This site poses a problem of mixed chemistry. The target, a helix-turn-helix transcriptional regulator from Actinomycetota, offers a strand whose backbone needs hydrogen-bond partners and whose side chains mix hydrophobic surface with charges of both signs. A binder, here a nanobody, has to accommodate all of this at once.

The target sequence is: MNTRVVYEVRRGGDMGAAVAAARRDRGLTQAELAEQLGIDRGYLAAIETGRTNRLIEHLLRALRRLGADVTVTWPAAPSAGASRVDR

The starting nanobody is: QVQLQESGGGLVQAGGSLRLSCAASGHTSSISAMGWFRQAPGKEREFVGAISRSGLRRSYADSVKDRFTISRDNAKNTVYLEMNNLKPEDTAVYYCAATLSTSIEWELPSLYNYWGQGTQVTVSS

Numbering runs sequentially along each chain, not by an antibody convention. All structures and outcomes here come from computation, and none from an assay.

At the start, the binder's Leu56, Arg58, Tyr60 and Asp62, running from CDR2 into the framework, make backbone hydrogen bonds with the target's Glu8, Val6, Arg4 and Asn2, respectively. The binder's Arg57 and Arg58 form salt bridges with the target's Asp25 and Glu8, while CDR3 meets the target's C-terminal tail. Each variant is built on the best design so far, the incumbent, and compared with it.

## Variant 1: S59E

Following S59E, the complex shows improved predicted binding. The binder's Ser59, in CDR2, only grazes the target's Thr3, Arg4 and Val5. Glutamate hydrogen-bonds to Thr3 and packs against Thr3 and Val5, so its longer reach probably explains the gain. This comes despite the loss of a backbone hydrogen bond between the binder's Ile104 and the target's Arg84. S59E is carried forward.

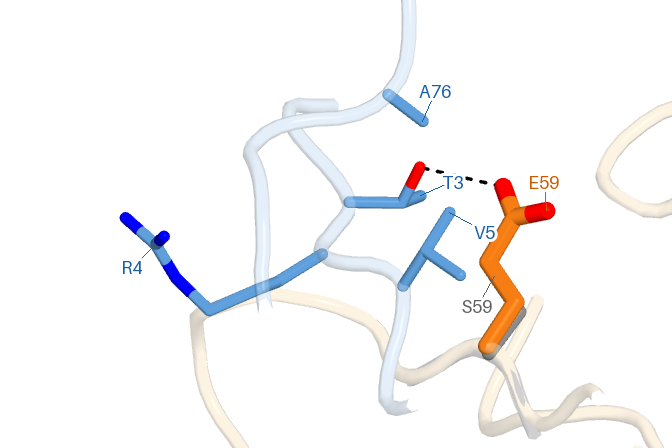
S59E beside the target's Thr3, Arg4 and Val5, with the old side chain gray, the new one orange and target residues blue. The close-ups each come from a single predicted structure, whose polar contacts are dashed; the text goes by what most predictions agree on, which may be fewer bonds.

## Variant 2: R58V

With R58V, the binder is predicted to underperform the incumbent by a wide margin. Arg58 pairs its backbone with the target's Val6 and forms a salt bridge with Glu8, although it also lies near the like-charged Arg10. The valine variant has no reliable pose. Losing the salt bridge plausibly costs more than relieving that repulsion returns, so arginine stays.

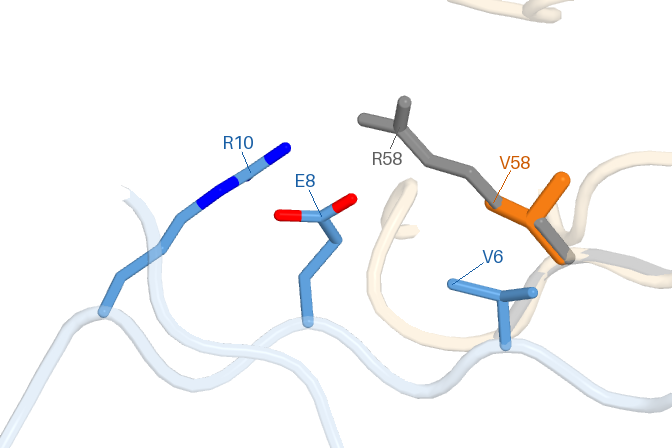
R58V laid onto the earlier design's pose, near the target's Val6, Glu8 and Arg10.

## Variant 3: I104T

Carrying I104T, the binder is improved in modelled binding. This CDR3 position makes only glancing contact with the target's Asp25, before and after. A smaller, polar side chain may be more comfortable near a carboxylate, but the contacts do not explain the gain. Thr104 joins Glu59 in the incumbent.

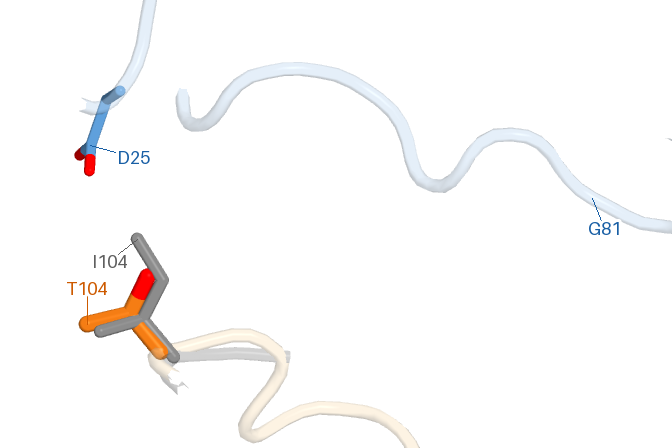
I104T with the target's Asp25 and Gly81.

## Variant 4: R57M, R58K, E59S

For R57M, R58K and E59S together, the predicted outcome is a large loss of affinity. In the incumbent, Arg57 lies against the target's Val5 and Tyr7 and pairs with Asp25, Arg58 pairs with Glu8, and Glu59 engages Thr3 and Val5. Methionine gives up a charge, lysine retains one, and serine undoes the earlier replacement. The model no longer places the binder with confidence, and the blame cannot be apportioned. None is kept.

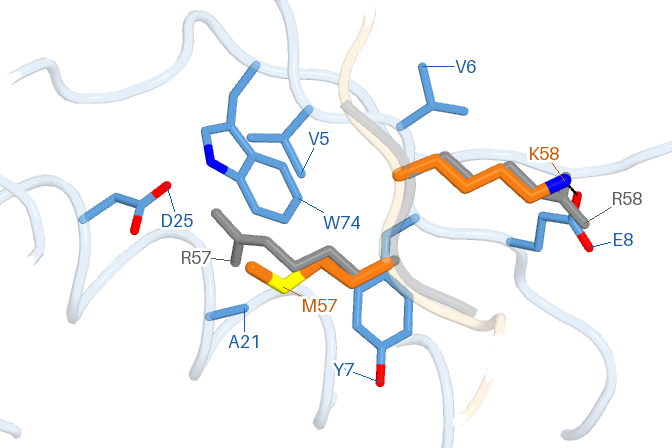
R57M and R58K with the target's Val5, Val6, Tyr7, Glu8 and Asp25.

## Variant 5: E107S

With E107S, computed affinity is essentially maintained. The binder's Glu107, in CDR3, by now only brushes the target's Thr3 and Ser79, and serine does the same. The carboxylate seems to contribute little here, and the incumbent stands.

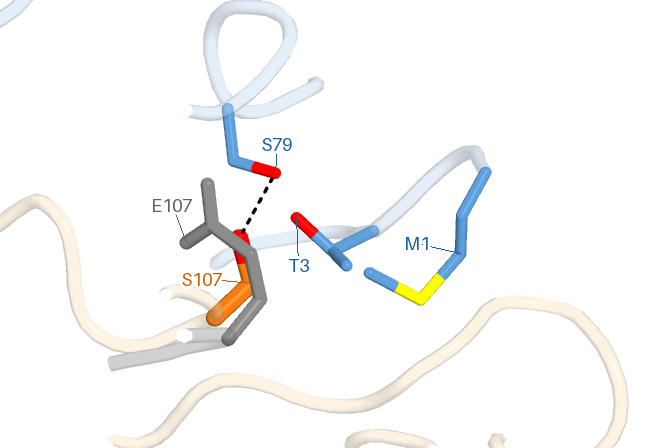
E107S near the target's Met1, Thr3 and Ser79.

## Variant 6: S32N

Following S32N, the complex shows about the same predicted binding. Neither serine nor asparagine at this CDR1 position keeps up a contact with the target, so a modest polar exchange presumably has nothing to act on. Ser32 remains.

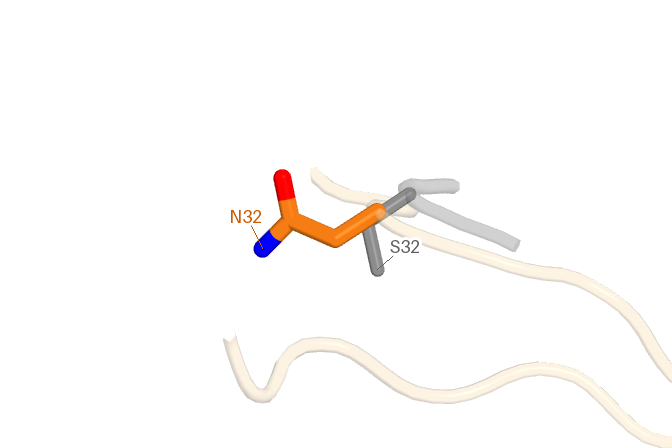
S32N, with no target residue close enough to be drawn.

## Variant 7: R58M

With R58M, the binder is expected to fall far short of the incumbent. Methionine retains much of arginine's length and flexibility but offers no charge to the target's Glu8, and the prediction yields no trustworthy pose. Reach alone appears insufficient, and the replacement is dropped.

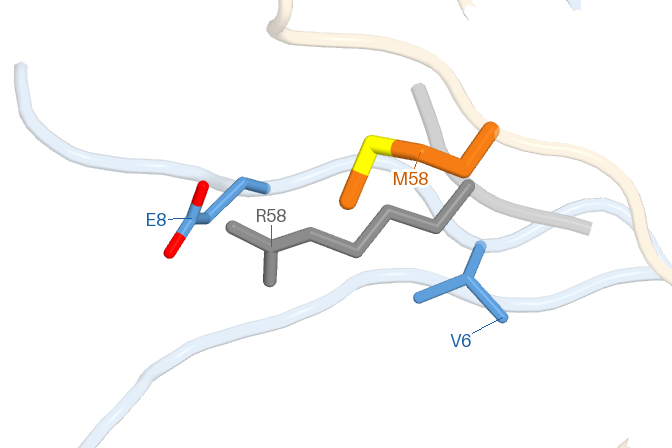
R58M beside the target's Val6 and Glu8.

## Variant 8: R58S

Carrying R58S, the binder is severely impaired in modelled binding. Serine is polar, but it is short and neutral, and cannot reproduce the salt bridge to the target's Glu8. Its backbone could in principle still pair with Val6, yet the pose becomes uncertain, suggesting that the side chain helps secure that pairing. Arg58 is retained.

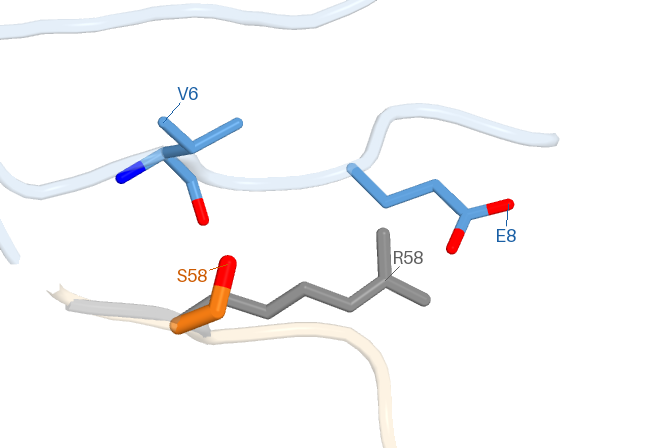
R58S laid onto the earlier design's pose, beside the target's Val6 and Glu8.

## Variant 9: R58V

For R58V, now in the presence of Thr104, the prediction is again a large loss of affinity. No dependable pose replaces the one in which arginine holds the target's Val6 and Glu8. Valine generally suits strands, but that apparently cannot compensate for the missing charge. The incumbent is unchanged.

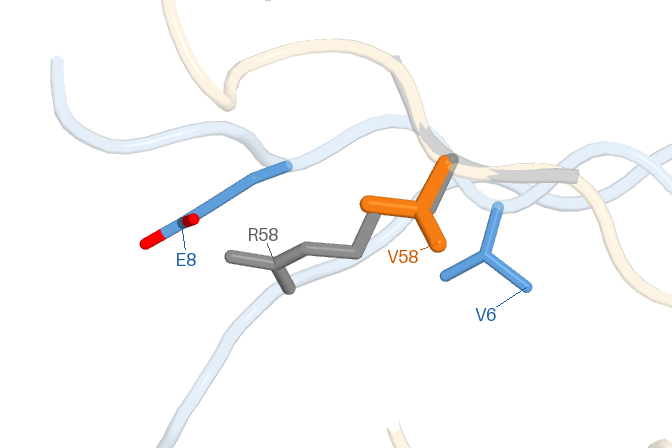
R58V laid onto the earlier design's pose, with the target's Val6 and Glu8.

## Variant 10: E105A, E107R, L108R

With E105A, E107R and L108R, computed affinity worsens sharply. The original CDR3 residues make only light contacts: Glu105 with the target's Arg84, Glu107 with Thr3 and Ser79, and Leu108 with Ser79. These hardly explain why the variant cannot be placed reliably. The strong shift toward positive charge near target arginines might be responsible, as might an altered loop conformation, but no replacement is isolated. All are discarded.

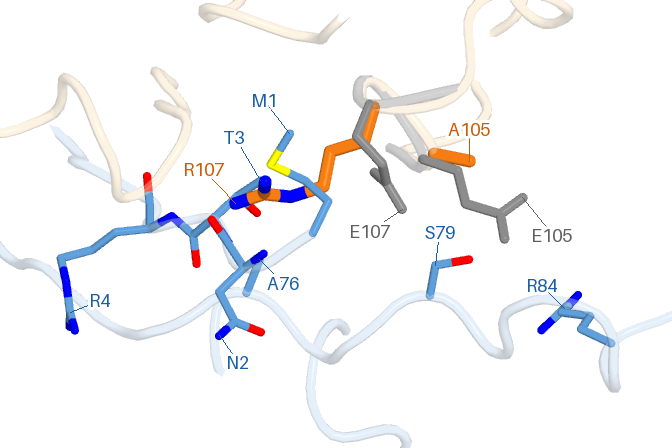
E105A and E107R laid onto the earlier design's pose, near the target's Thr3, Arg4, Ser79 and Arg84.

## Variant 11: R58K, E105K, E107S

Following R58K, E105K and E107S, the complex shows improved predicted binding. Lys58 preserves the backbone hydrogen bond to the target's Val6 and the salt bridge to Glu8, and adds packing against Glu8. In CDR3, Lys105 gives up glutamate's faint contact with the target's Arg84, while Ser107 just brushes Thr3.

The closer fit to Glu8 is an attractive explanation, but the credit belongs to the set, even though E107S alone made little difference. Lysine is evidently compatible with position 58, so its presence in variant 4 is unlikely to be the sole cause of that loss. Nor is extra positive charge in CDR3 always harmful. All three replacements pass into the incumbent.

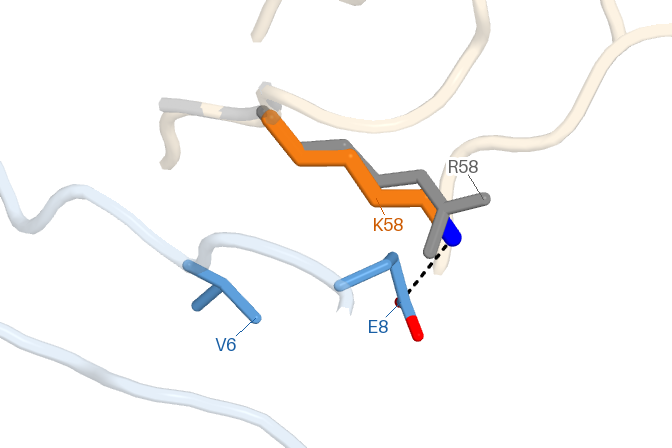
R58K beside the target's Val6 and Glu8.

## Variant 12: G55Q, L56M, R57I

With G55Q, L56M and R57I, the binder is predicted to underperform the incumbent badly. Gly55 skims the target's Glu8 and Arg10, whereas glutamine skims only Glu8. Met56 keeps leucine's backbone bond to Glu8 and its packing on Tyr7 and Asp14, but not the packing on Glu8 and Arg10. Ile57 still rests on Tyr7 but loses Val5 and the salt bridge to Asp25.

The pose shifts, bringing the binder's Phe47 against the target's Met1 and costing Lys58 its packing on Glu8. The CDR2 interface as a whole seems to loosen, though no single replacement can be blamed. None is adopted.

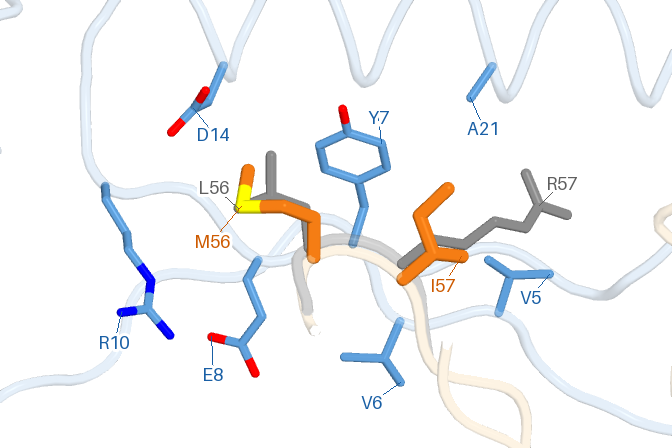
L56M and R57I with the target's Val5, Tyr7, Glu8, Arg10 and Asp14.

## Variant 13: S103Y

Carrying S103Y, the binder is about unchanged in modelled binding. Ser103, in CDR3, lightly touches the target's Ser83 and Val85, and tyrosine touches only Ser83. The ring apparently finds no surface to bury itself against, and serine stays.

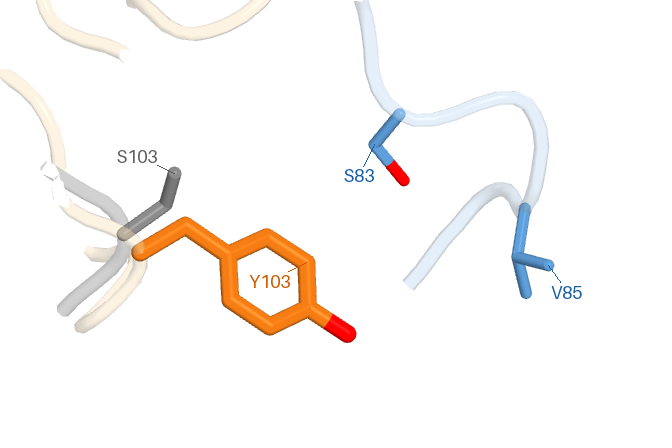
S103Y near the target's Ser83 and Val85.

## Variant 14: L100Y

For L100Y, the prediction is no appreciable change in affinity. Neither side chain at this CDR3 position has a lasting contact with the target, which probably explains why the aromatic ring is tolerated without benefit. The incumbent keeps Leu100.

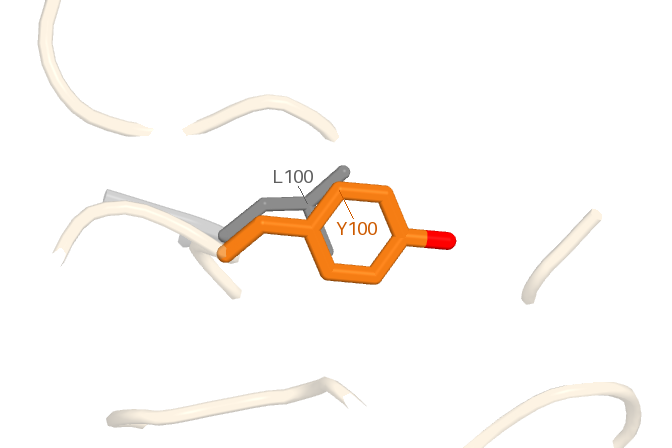
L100Y, with no target residue near enough to be shown.

## Variant 15: S32Y, S52H, T102W

With S32Y, S52H and T102W, computed affinity drops steeply. All three positions face the target's tail in the incumbent: Ser32 grazes Val85, Ser52 in CDR2 packs against Asp86, and Thr102 in CDR3 makes a backbone hydrogen bond with Val85. Once all carry bulky rings, no convincing pose emerges. Crowding is a reasonable inference, though it cannot be assigned to one position. The small residues remain.

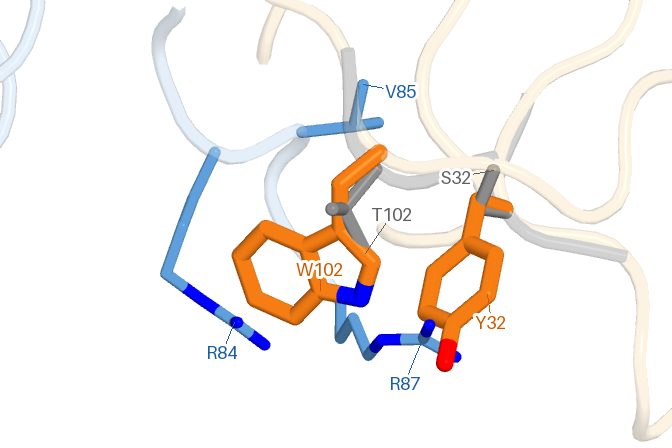
T102W and S32Y laid onto the earlier design's pose, near the target's Arg84, Val85 and Arg87.

## Variant 16: S54G, L100F, T102G

Following S54G, L100F and T102G, the complex shows much the same predicted binding. In CDR2, Ser54's hydrogen bond to the target's Asp86 gives way to a passing contact between glycine and Arg10. Gly102 loses the backbone bond to the target's Val85, and Phe100, like leucine, has no stable contact. These bonds to the tail therefore look dispensable, unless the replacements offset one another. The incumbent holds.

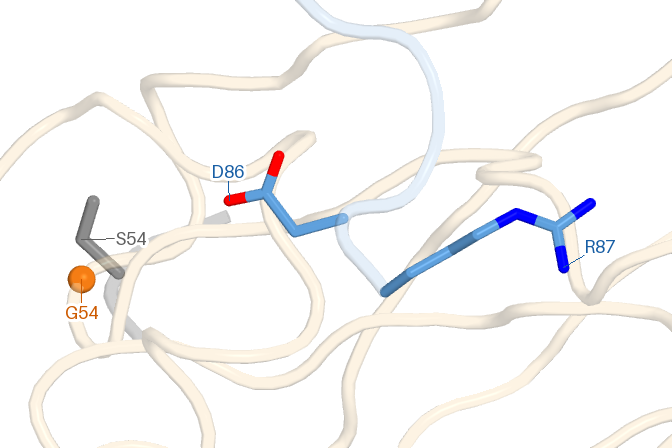
S54G near the target's Asp86 and Arg87.

## What the target wants

The best design overall is variant 11, which carries R58K, S59E, I104T, E105K and E107S. It has a confidently modelled interface and is predicted to bind far better than the starting nanobody.

Its sequence is: QVQLQESGGGLVQAGGSLRLSCAASGHTSSISAMGWFRQAPGKEREFVGAISRSGLRKEYADSVKDRFTISRDNAKNTVYLEMNNLKPEDTAVYYCAATLSTSTKWSLPSLYNYWGQGTQVTVSS

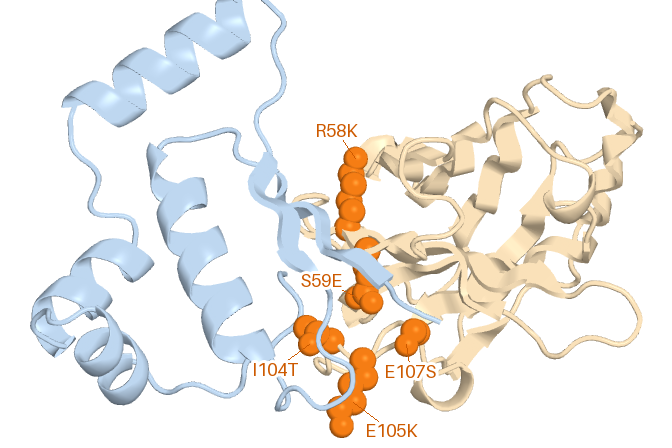
The whole final complex, with the target pale blue, the binder pale orange and side chains that differ from the start as orange spheres.

The predictions favor a binder that pairs its backbone with the target from Asn2 to Glu8, through binder positions 56, 58, 60 and 62. The clearest side-chain preference is for a long, positive residue at 58, lysine or arginine, to meet the target's Glu8. Glutamate at 59 is favored over serine, probably because it reaches Thr3 and Val5. Leu56, spread over the target's Tyr7 and its neighbors, and Arg57, bridging to Asp25, look worth preserving, although they were only ever replaced in groups. In the framework, Phe47, Tyr60 and Lys65 add packing and Asp62 forms a salt bridge with the target's Arg4, none of them tested by replacement.

Toward the tail, the predictions favor threonine over isoleucine at binder position 104. In the final model Thr104 makes a backbone hydrogen bond with the target's Ser83 and, like the binder's Trp106, packs against Val85. Aromatic rings at 100 or 103 bring no predicted benefit. The changes to avoid, by these predictions, are a neutral residue at 58, combined replacements that remove Arg57, simultaneous bulk at 32, 52 and 102, and the combination of E105A, E107R and L108R.